Mutational analysis of a minibinder against a bacterial DUF4258 domain-containing protein

The starting design is a 75-residue minibinder that lays its first and third helices and its C-terminal tail against a bacterial DUF4258 domain-containing protein. All structures, and the direction of every change in binding, are computational predictions that have not been checked by measurement.

Target sequence: MKEIVQDQYGNTVYLTDERWAHIVKRHALLKDRKSDVLKTVRAGKRRQDAAHLDTFSYLKAFANLPFGYTHIKAIVIFREKDGKPNNFVMTAYPTTKR

Starting binder sequence: VRRLSRRERRRARRHWFSREGVDMIRAALRPVAARGGASGVRAFLSSPEFRQLIANIAYEFAVRLKYLESDEPEQ

This is the structural model for those sequences.
Amino acid sequence: MKEIVQDQYGNTVYLTDERWAHIVKRHALLKDRKSDVLKTVRAGKRRQDAAHLDTFSYLKAFANLPFGYTHIKAIVIFREKDGKPNNFVMTAYPTTKR
Amino acid sequence: VRRLSRRERRRARRHWFSREGVDMIRAALRPVAARGGASGVRAFLSSPEFRQLIANIAYEFAVRLKYLESDEPEQ
């Protein structure tokens, strides 16, 4: 099962239940924030990773994150399978503005 | 957009880890220090929560350096 969103550039990105379970296992603070991770891809600021051209980060501010965290970052891998886009959320975590 | 050289890519990865990782640690420590001062900070640094935070930062660094890569087929 997977969630599908489009970013502001029209790219289709998916988040599988398996990947979500891995994200929550490492970052329990995101347990109830799956929708916020999806909003981060949908509306967050996108930047290409300088070291890995297939890797993009999306960053969005959120209220009421625990500790001093202010943002969620989602890391999306842009790839191709059978000539079609295959873009997926690799990880997400709470962080600060960067 | 100019492509980065191999050396520039390695430098960019090192810079990211030092800055974001430090910022994440700083963000976690800020409320701990505010509530418990130096003794609260020392207790947190010895806690399982802090060890998990460090492990999570290191994991995200390893993913970004491509030491860890997940094959996510289109579903």

On binder helix 1, Glu20 and Asp23 form salt bridges with target Lys73 and Arg98, Met24 rests on target Tyr93, and Ala27 lies against the target loop at Gly68 and Tyr69. On helix 3, Asn56 and Tyr59 meet target Arg26, Glu60 hydrogen-bonds to target His27 and Thr91, and Arg64 pairs with target Asp49. All mutations are in the binder, and each mutant is compared with the template, the best design so far.

The mutant Glu20→Leu, Val22→Arg, Glu60→Asp is predicted to destabilize the complex. Leucine cannot reproduce the salt bridge from Glu20 to target Lys73 or its hydrogen bonds to target Tyr93 and Thr95. That loss may contribute, but the mutant has no reliable modelled position, so its contacts are unknown.

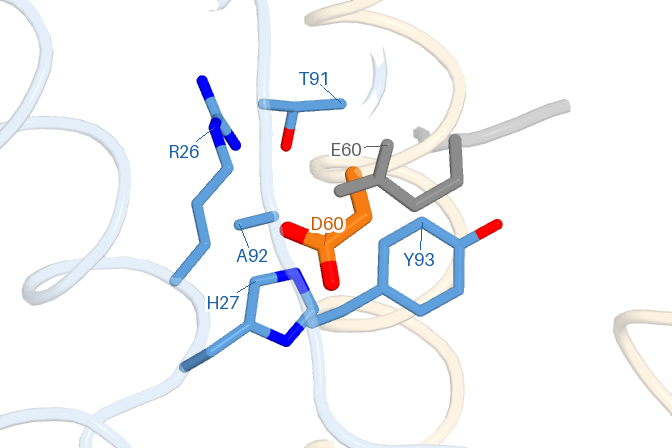
Glu60→Asp overlaid on the template pose, with the old side chain gray, the new one orange, and target residues including His27, Thr91 and Tyr93 blue. The close-ups each come from a single predicted structure, whose polar contacts are dashed; the description keeps to bonds found in a majority of the models.

Combining Arg3→Glu, Gln52→Arg and Glu72→Lys is predicted to be damaging. Of the original residues, only Glu72 in the tail has a steady contact, with target Phe88. A lysine there might be repelled by nearby target Arg19 and Arg79, although the mutant's placement is uncertain.

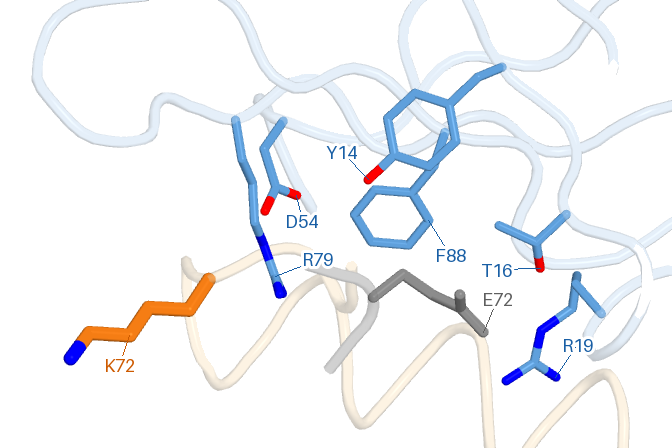
Glu72→Lys overlaid on the template pose, near target Arg19, Arg79 and Phe88.

Arg13→Ile, Ala27→Tyr and Leu53→Met together are predicted to destabilize the complex strongly. Ala27 sits close enough to target Gly68 for a hydrogen bond between their backbones, so a tyrosine ring may not fit. No dependable bound structure emerges to confirm this.

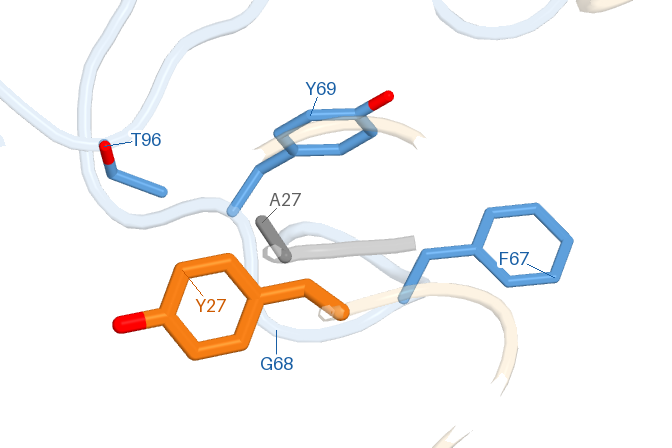
Ala27→Tyr beside target Phe67, Gly68 and Tyr69.

The set Val32→Ala, Glu60→Asp and Glu74→Pro is predicted to be damaging. It trims a valine that grazes target Phe67, shortens the acid facing target His27 and Thr91, and stiffens the tail. The binding mode is unresolved, and the old contacts single out no cause.

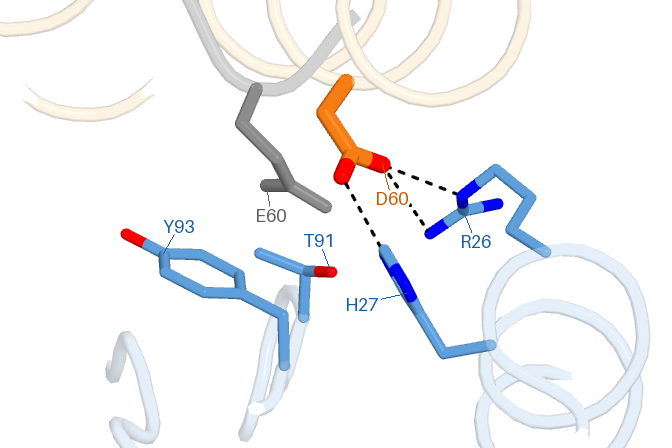
Glu60→Asp with target Arg26, His27, Thr91 and Tyr93.

For Phe44→Leu, Lys66→Glu and Asp71→Trp, strong destabilization is predicted. Lys66 on helix 3 forms a salt bridge with target Asp54 and a hydrogen bond with target Thr55. Reversing its charge plausibly turns attraction into repulsion, though the mutant cannot be placed with confidence.

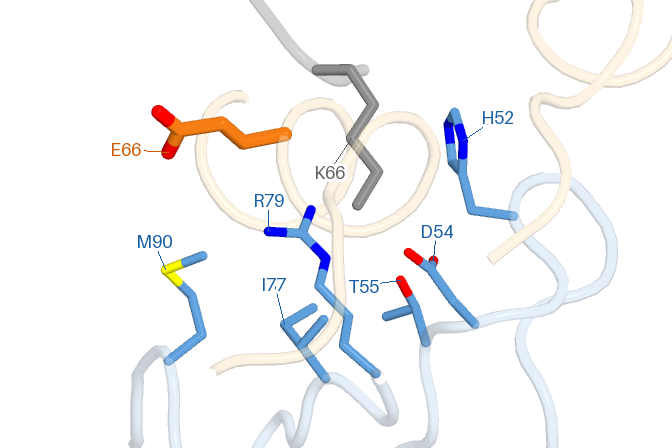
Lys66→Glu overlaid on the template pose, near target His52, Asp54 and Thr55.

The mutant Tyr59→Trp, Glu60→Thr, Lys66→Val is predicted to be highly damaging. Threonine is uncharged and probably too short to replace Glu60 at target His27 and Thr91, and valine cannot pair with target Asp54. Both are also β-branched, which tends to weaken a helix. The new contacts remain undefined.

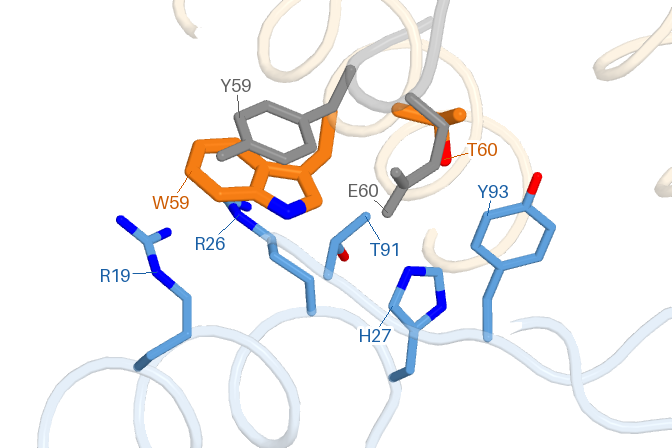
Tyr59→Trp and Glu60→Thr with target Arg26, His27 and Thr91.

Introducing Arg13→Leu, Arg64→Lys and Ser70→Val is predicted to destabilize the complex. The original residues contact target Ala51, Asp49 and Met90, respectively. Lysine keeps the charge at position 64 but lacks the reach and hydrogen-bonding geometry of arginine, a tentative explanation given the lack of a trustworthy pose.

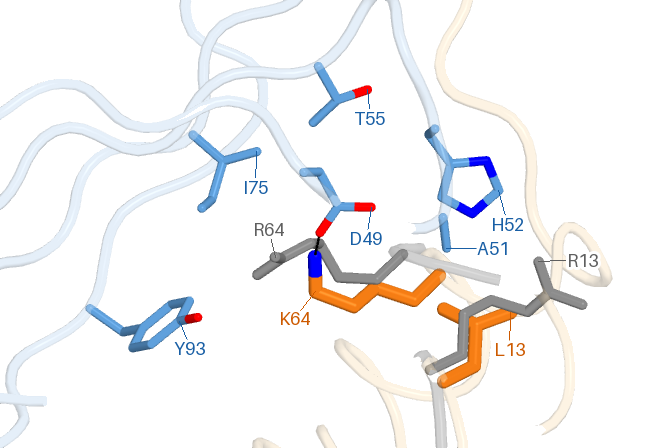
Arg64→Lys and Arg13→Leu with target Asp49, Ala51 and His52.

The combination Tyr59→Gly, Pro73→Thr and Glu74→Pro is predicted to stabilize the complex and becomes the template. The binder shifts, and the previously loose end of its tail settles onto the target: Thr73 meets target Phe88, while Pro74 lies against target Tyr14, Thr16, Arg19 and Phe88. A rigid, nonpolar proline ring plausibly suits this partly aromatic patch. Position 59 trades side-chain packing against target Arg26 for a backbone hydrogen bond, and binder Glu60 gains a salt bridge to the same arginine, while binder Arg13 leaves target Ala51. Pro74 also appeared in an earlier, unfavorable mutant, so any benefit may depend on the accompanying mutations.

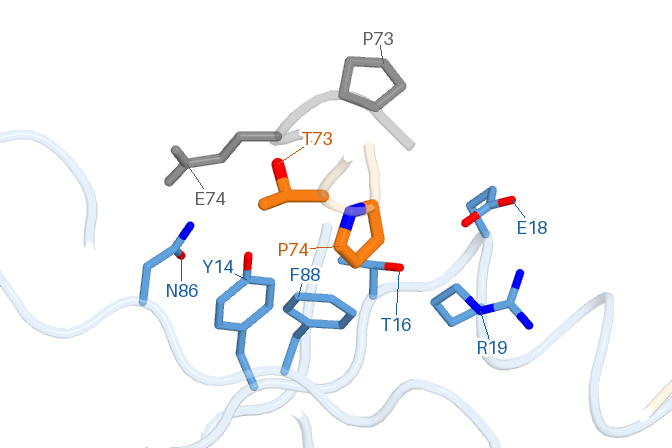
Glu74→Pro and Pro73→Thr near target Tyr14, Thr16, Arg19 and Phe88, with the old binder overlaid on the new pose.

Leu4→Ser, Glu20→Asn and Asp23→Gln are jointly predicted to be damaging. Position 4 loses its contact with target His52, and the helix 1 salt bridges to target Lys73 and Arg98 disappear. Asn20 only brushes target Tyr93, while Gln23 hydrogen-bonds to target Lys73 and the backbone of target Lys97. Neutral amides appear to be poor substitutes for acids at this basic patch.

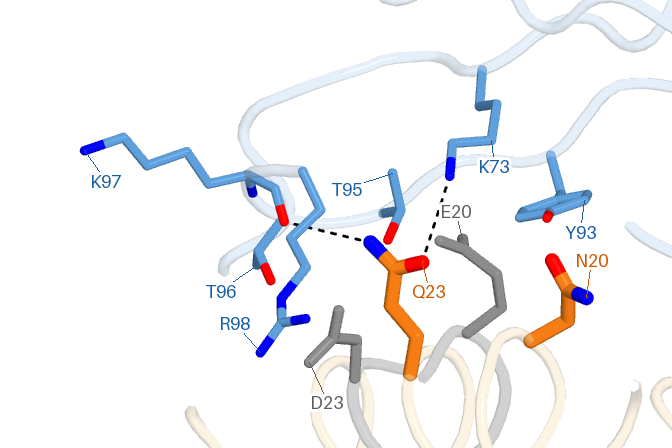
Asp23→Gln and Glu20→Asn with target Lys73, Tyr93, Lys97 and Arg98.

The mutant Asp23→Ser, Ala28→Leu, Leu68→Asn is predicted to destabilize the complex severely. It removes the acid paired with target Arg98, adds bulk beside target Tyr69, and puts a polar group where Leu68 lay against target His52 and Ile77. With no clear bound arrangement, any of these could be responsible.

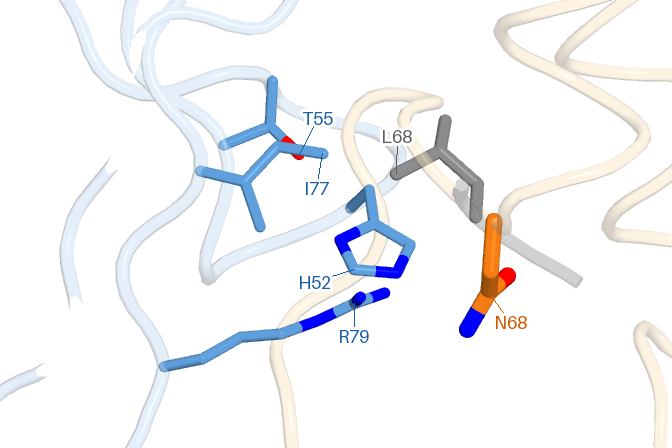
Leu68→Asn overlaid on the template pose, near target His52 and Ile77.

His15→Arg, Ala28→Pro and Ser39→Ala together are predicted to be highly advantageous, and all are carried into the template. Positions 15 and 39 have no steady target contact before or after. Whereas Ala28 only grazed target Phe67 and Tyr69, Pro28 sits against the Tyr69 ring. Binder Ala27 gives up its hydrogen bond and packing with target Gly68, which now meets binder Pro31. Proline usually disturbs a helix, but it pairs well with aromatic rings and may improve the local fit here. Indirect effects of the other mutations cannot be excluded.

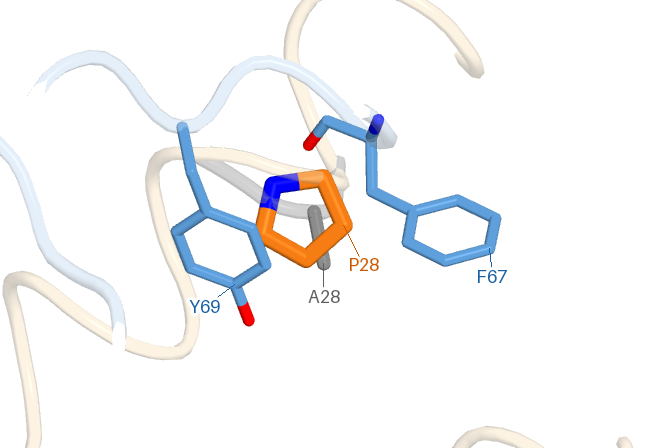
Ala28→Pro beside target Phe67 and Tyr69.

For Arg64→Met, Glu69→Phe and Ser70→Thr, the prediction is strong destabilization. Met64 loses the salt bridge to target Asp49 and scarcely reaches target Met90, and binder Glu60 loses its bridge to target Arg26. Phe69 adds contact with target His52 and Thr70 keeps the backbone hydrogen bond to target Arg79, but the extra packing apparently cannot replace the charge pairs.

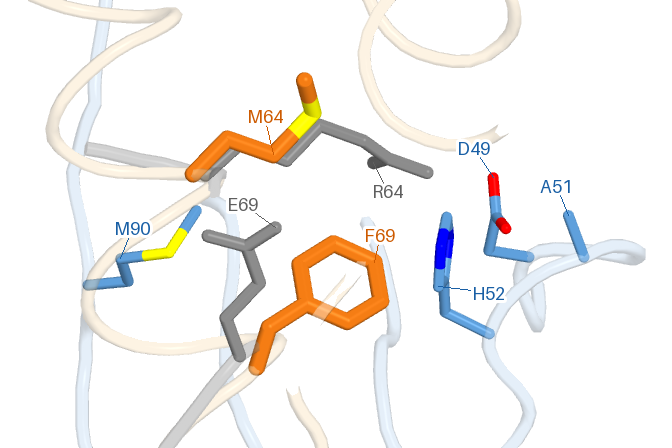
Arg64→Met and Glu69→Phe with target Asp49, His52 and Met90.

The set Val22→Arg, Glu49→Gln and Glu60→Asp is predicted to be tolerated, with no clear gain, so the template is unchanged. Positions 22 and 49 stay out of steady contact. Asp60 keeps the salt bridge to target Arg26 and the hydrogen bonds to target His27 and Thr91. On this template, the carboxylate seems to matter more than side-chain length.

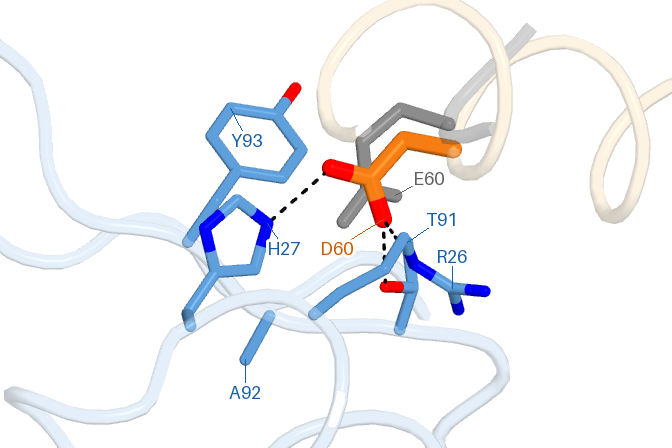
Glu60→Asp among target Arg26, His27, Thr91 and Tyr93.

The mutant Arg26→Tyr, Pro28→Ala, Arg64→Pro is predicted to be highly damaging. Replacing binder Arg26 removes a like charge near target Arg98, but Ala28 makes only glancing contact with target Tyr69, and Pro64 exchanges the salt bridge to target Asp49 for packing against target Met90. Binder Glu60 also parts from target Arg26. These losses, perhaps with strain from a proline inside helix 3, probably outweigh any relief of repulsion.

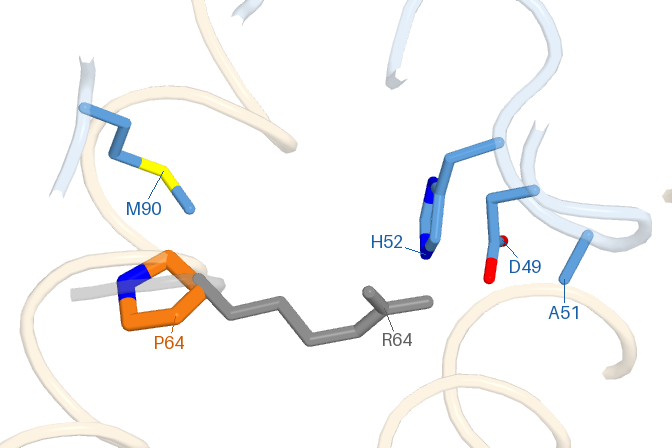
Arg64→Pro with target Asp49, His52 and Met90.

Glu49→Gln, Arg64→Met and Leu68→Ile together are predicted to destabilize the complex strongly. Binder Gln49 stays clear of the target and was part of a tolerated mutant, and Ile68 still rests on target His52. The salt bridges from position 64 to target Asp49 and from Glu60 to target Arg26 are again lost, which suggests the methionine as the likeliest cause without isolating it.

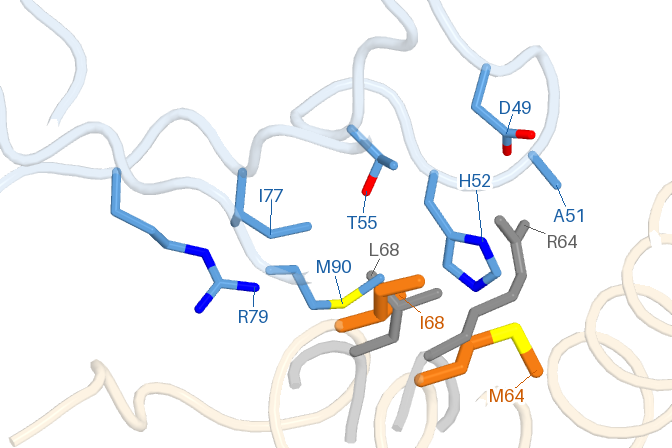
Leu68→Ile and Arg64→Met with target Asp49, His52, Ile77 and Met90.

Combining Asn56→Glu, Glu60→Asp and Glu72→Ala is predicted to destabilize the complex. Asp60 again retains its polar contacts, and Ala72 keeps a backbone hydrogen bond to target Arg79. Glu56 still touches target Arg26 but no longer hydrogen-bonds to its backbone. That loss is a plausible cause, although removing the charge at position 72 may also count.

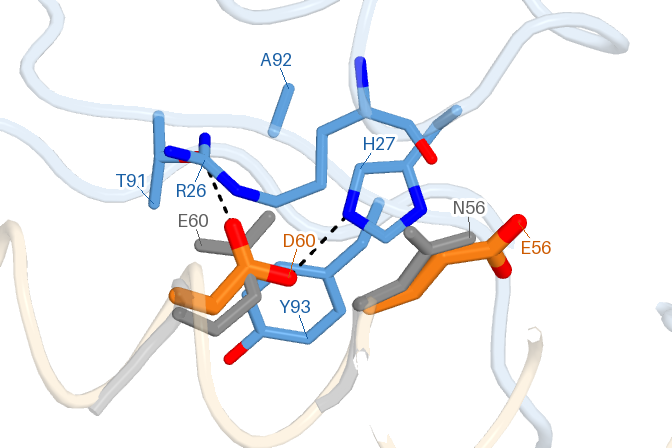
Glu60→Asp and Asn56→Glu with target Arg26, His27, Thr91 and Tyr93.

The set Trp16→Tyr, Pro28→Leu and Asn56→Asp is predicted to be severely damaging. The binder shifts: Leu28 meets target His27 instead of Tyr69, and position 16 loses its faint contact with target Tyr93. Asp56 forms a salt bridge with target Arg26 in place of the hydrogen bond to its backbone, and binder Asp23 takes over target Lys73 from Glu20. Binder Met24 and Ala27 both lose contacts with target Tyr69, so the larger leucine may push helix 1 off this loop.

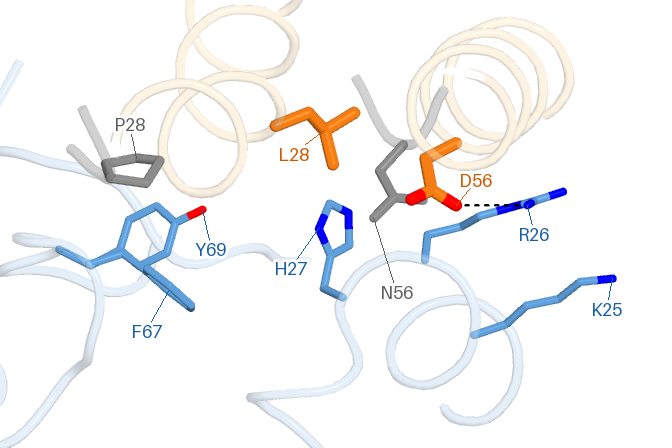
Asn56→Asp and Pro28→Leu with target Arg26, His27, Phe67 and Tyr69.

With Asn56→Gln, Arg64→Gln and Leu68→Val, the complex is predicted to be strongly destabilized. Gln56 preserves the hydrogen bond to the backbone of target Arg26, and Val68 remains against target His52. Gln64 lies on target Met90 and has no charge to pair with target Asp49, making that missing salt bridge the most likely explanation.

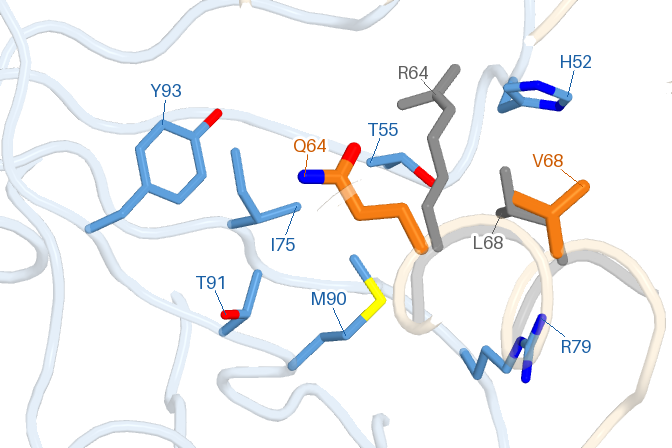
Leu68→Val and Arg64→Gln with target His52, Thr55 and Met90.

The mutant Arg3→Lys, Thr73→Pro, Pro74→Glu is predicted to be highly damaging. Arg3 has no steady target contact, while the other mutations restore the starting tail, removing the residues that lie against target Thr16, Arg19 and Phe88. The binder can no longer be placed reliably, which is consistent with the tail serving as an anchor.

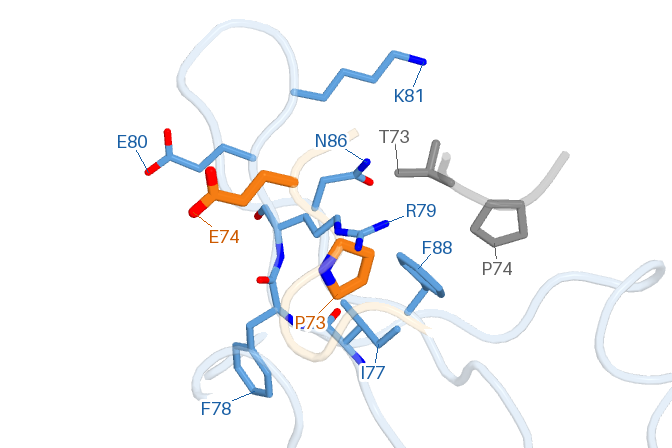
Pro74→Glu and Thr73→Pro overlaid on the template pose, near target Arg79, Asn86 and Phe88.

The best design carries His15→Arg, Ala28→Pro, Ser39→Ala, Tyr59→Gly, Pro73→Thr and Glu74→Pro. It is predicted to form a far more stable complex than the starting design, and its interface is modelled with confidence.

Final binder sequence: VRRLSRRERRRARRRWFSREGVDMIRAPLRPVAARGGAAGVRAFLSSPEFRQLIANIAGEFAVRLKYLESDETPQ

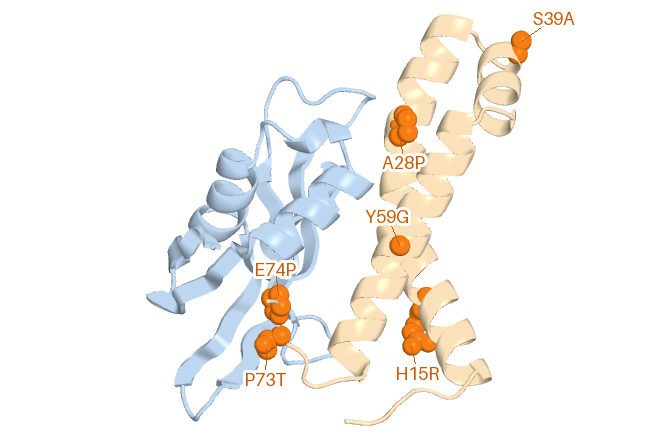
The final complex, with the target pale blue, the binder pale orange, and side chains that differ from the starting design shown as orange spheres.

Against this target, the predictions favor complementary charges flanked by compact nonpolar contacts. On binder helix 3, they favor arginine at position 64 for target Asp49, an acid at 60 for target Arg26, His27 and Thr91, and asparagine at 56 for the backbone of target Arg26. Binder Tyr67, which is never varied, covers target Ile77, Phe88 and Met90, while Leu68 meets target His52. On helix 1, the preference is for acids at 20 and 23 facing target Lys73 and Arg98, with alanine at 27 and proline at 28 against target Tyr69. In the tail, Thr73 and Pro74 are favored together at target Phe88.

Because the mutations come in groups, each individual assignment is an inference. The most consistent warning is against replacing binder Arg64, even with lysine. The predictions also disfavor neutralizing the acids at 20, 23 and 60, placing an acid at 56, adding bulk at 27 or 28, and returning the tail to its starting sequence.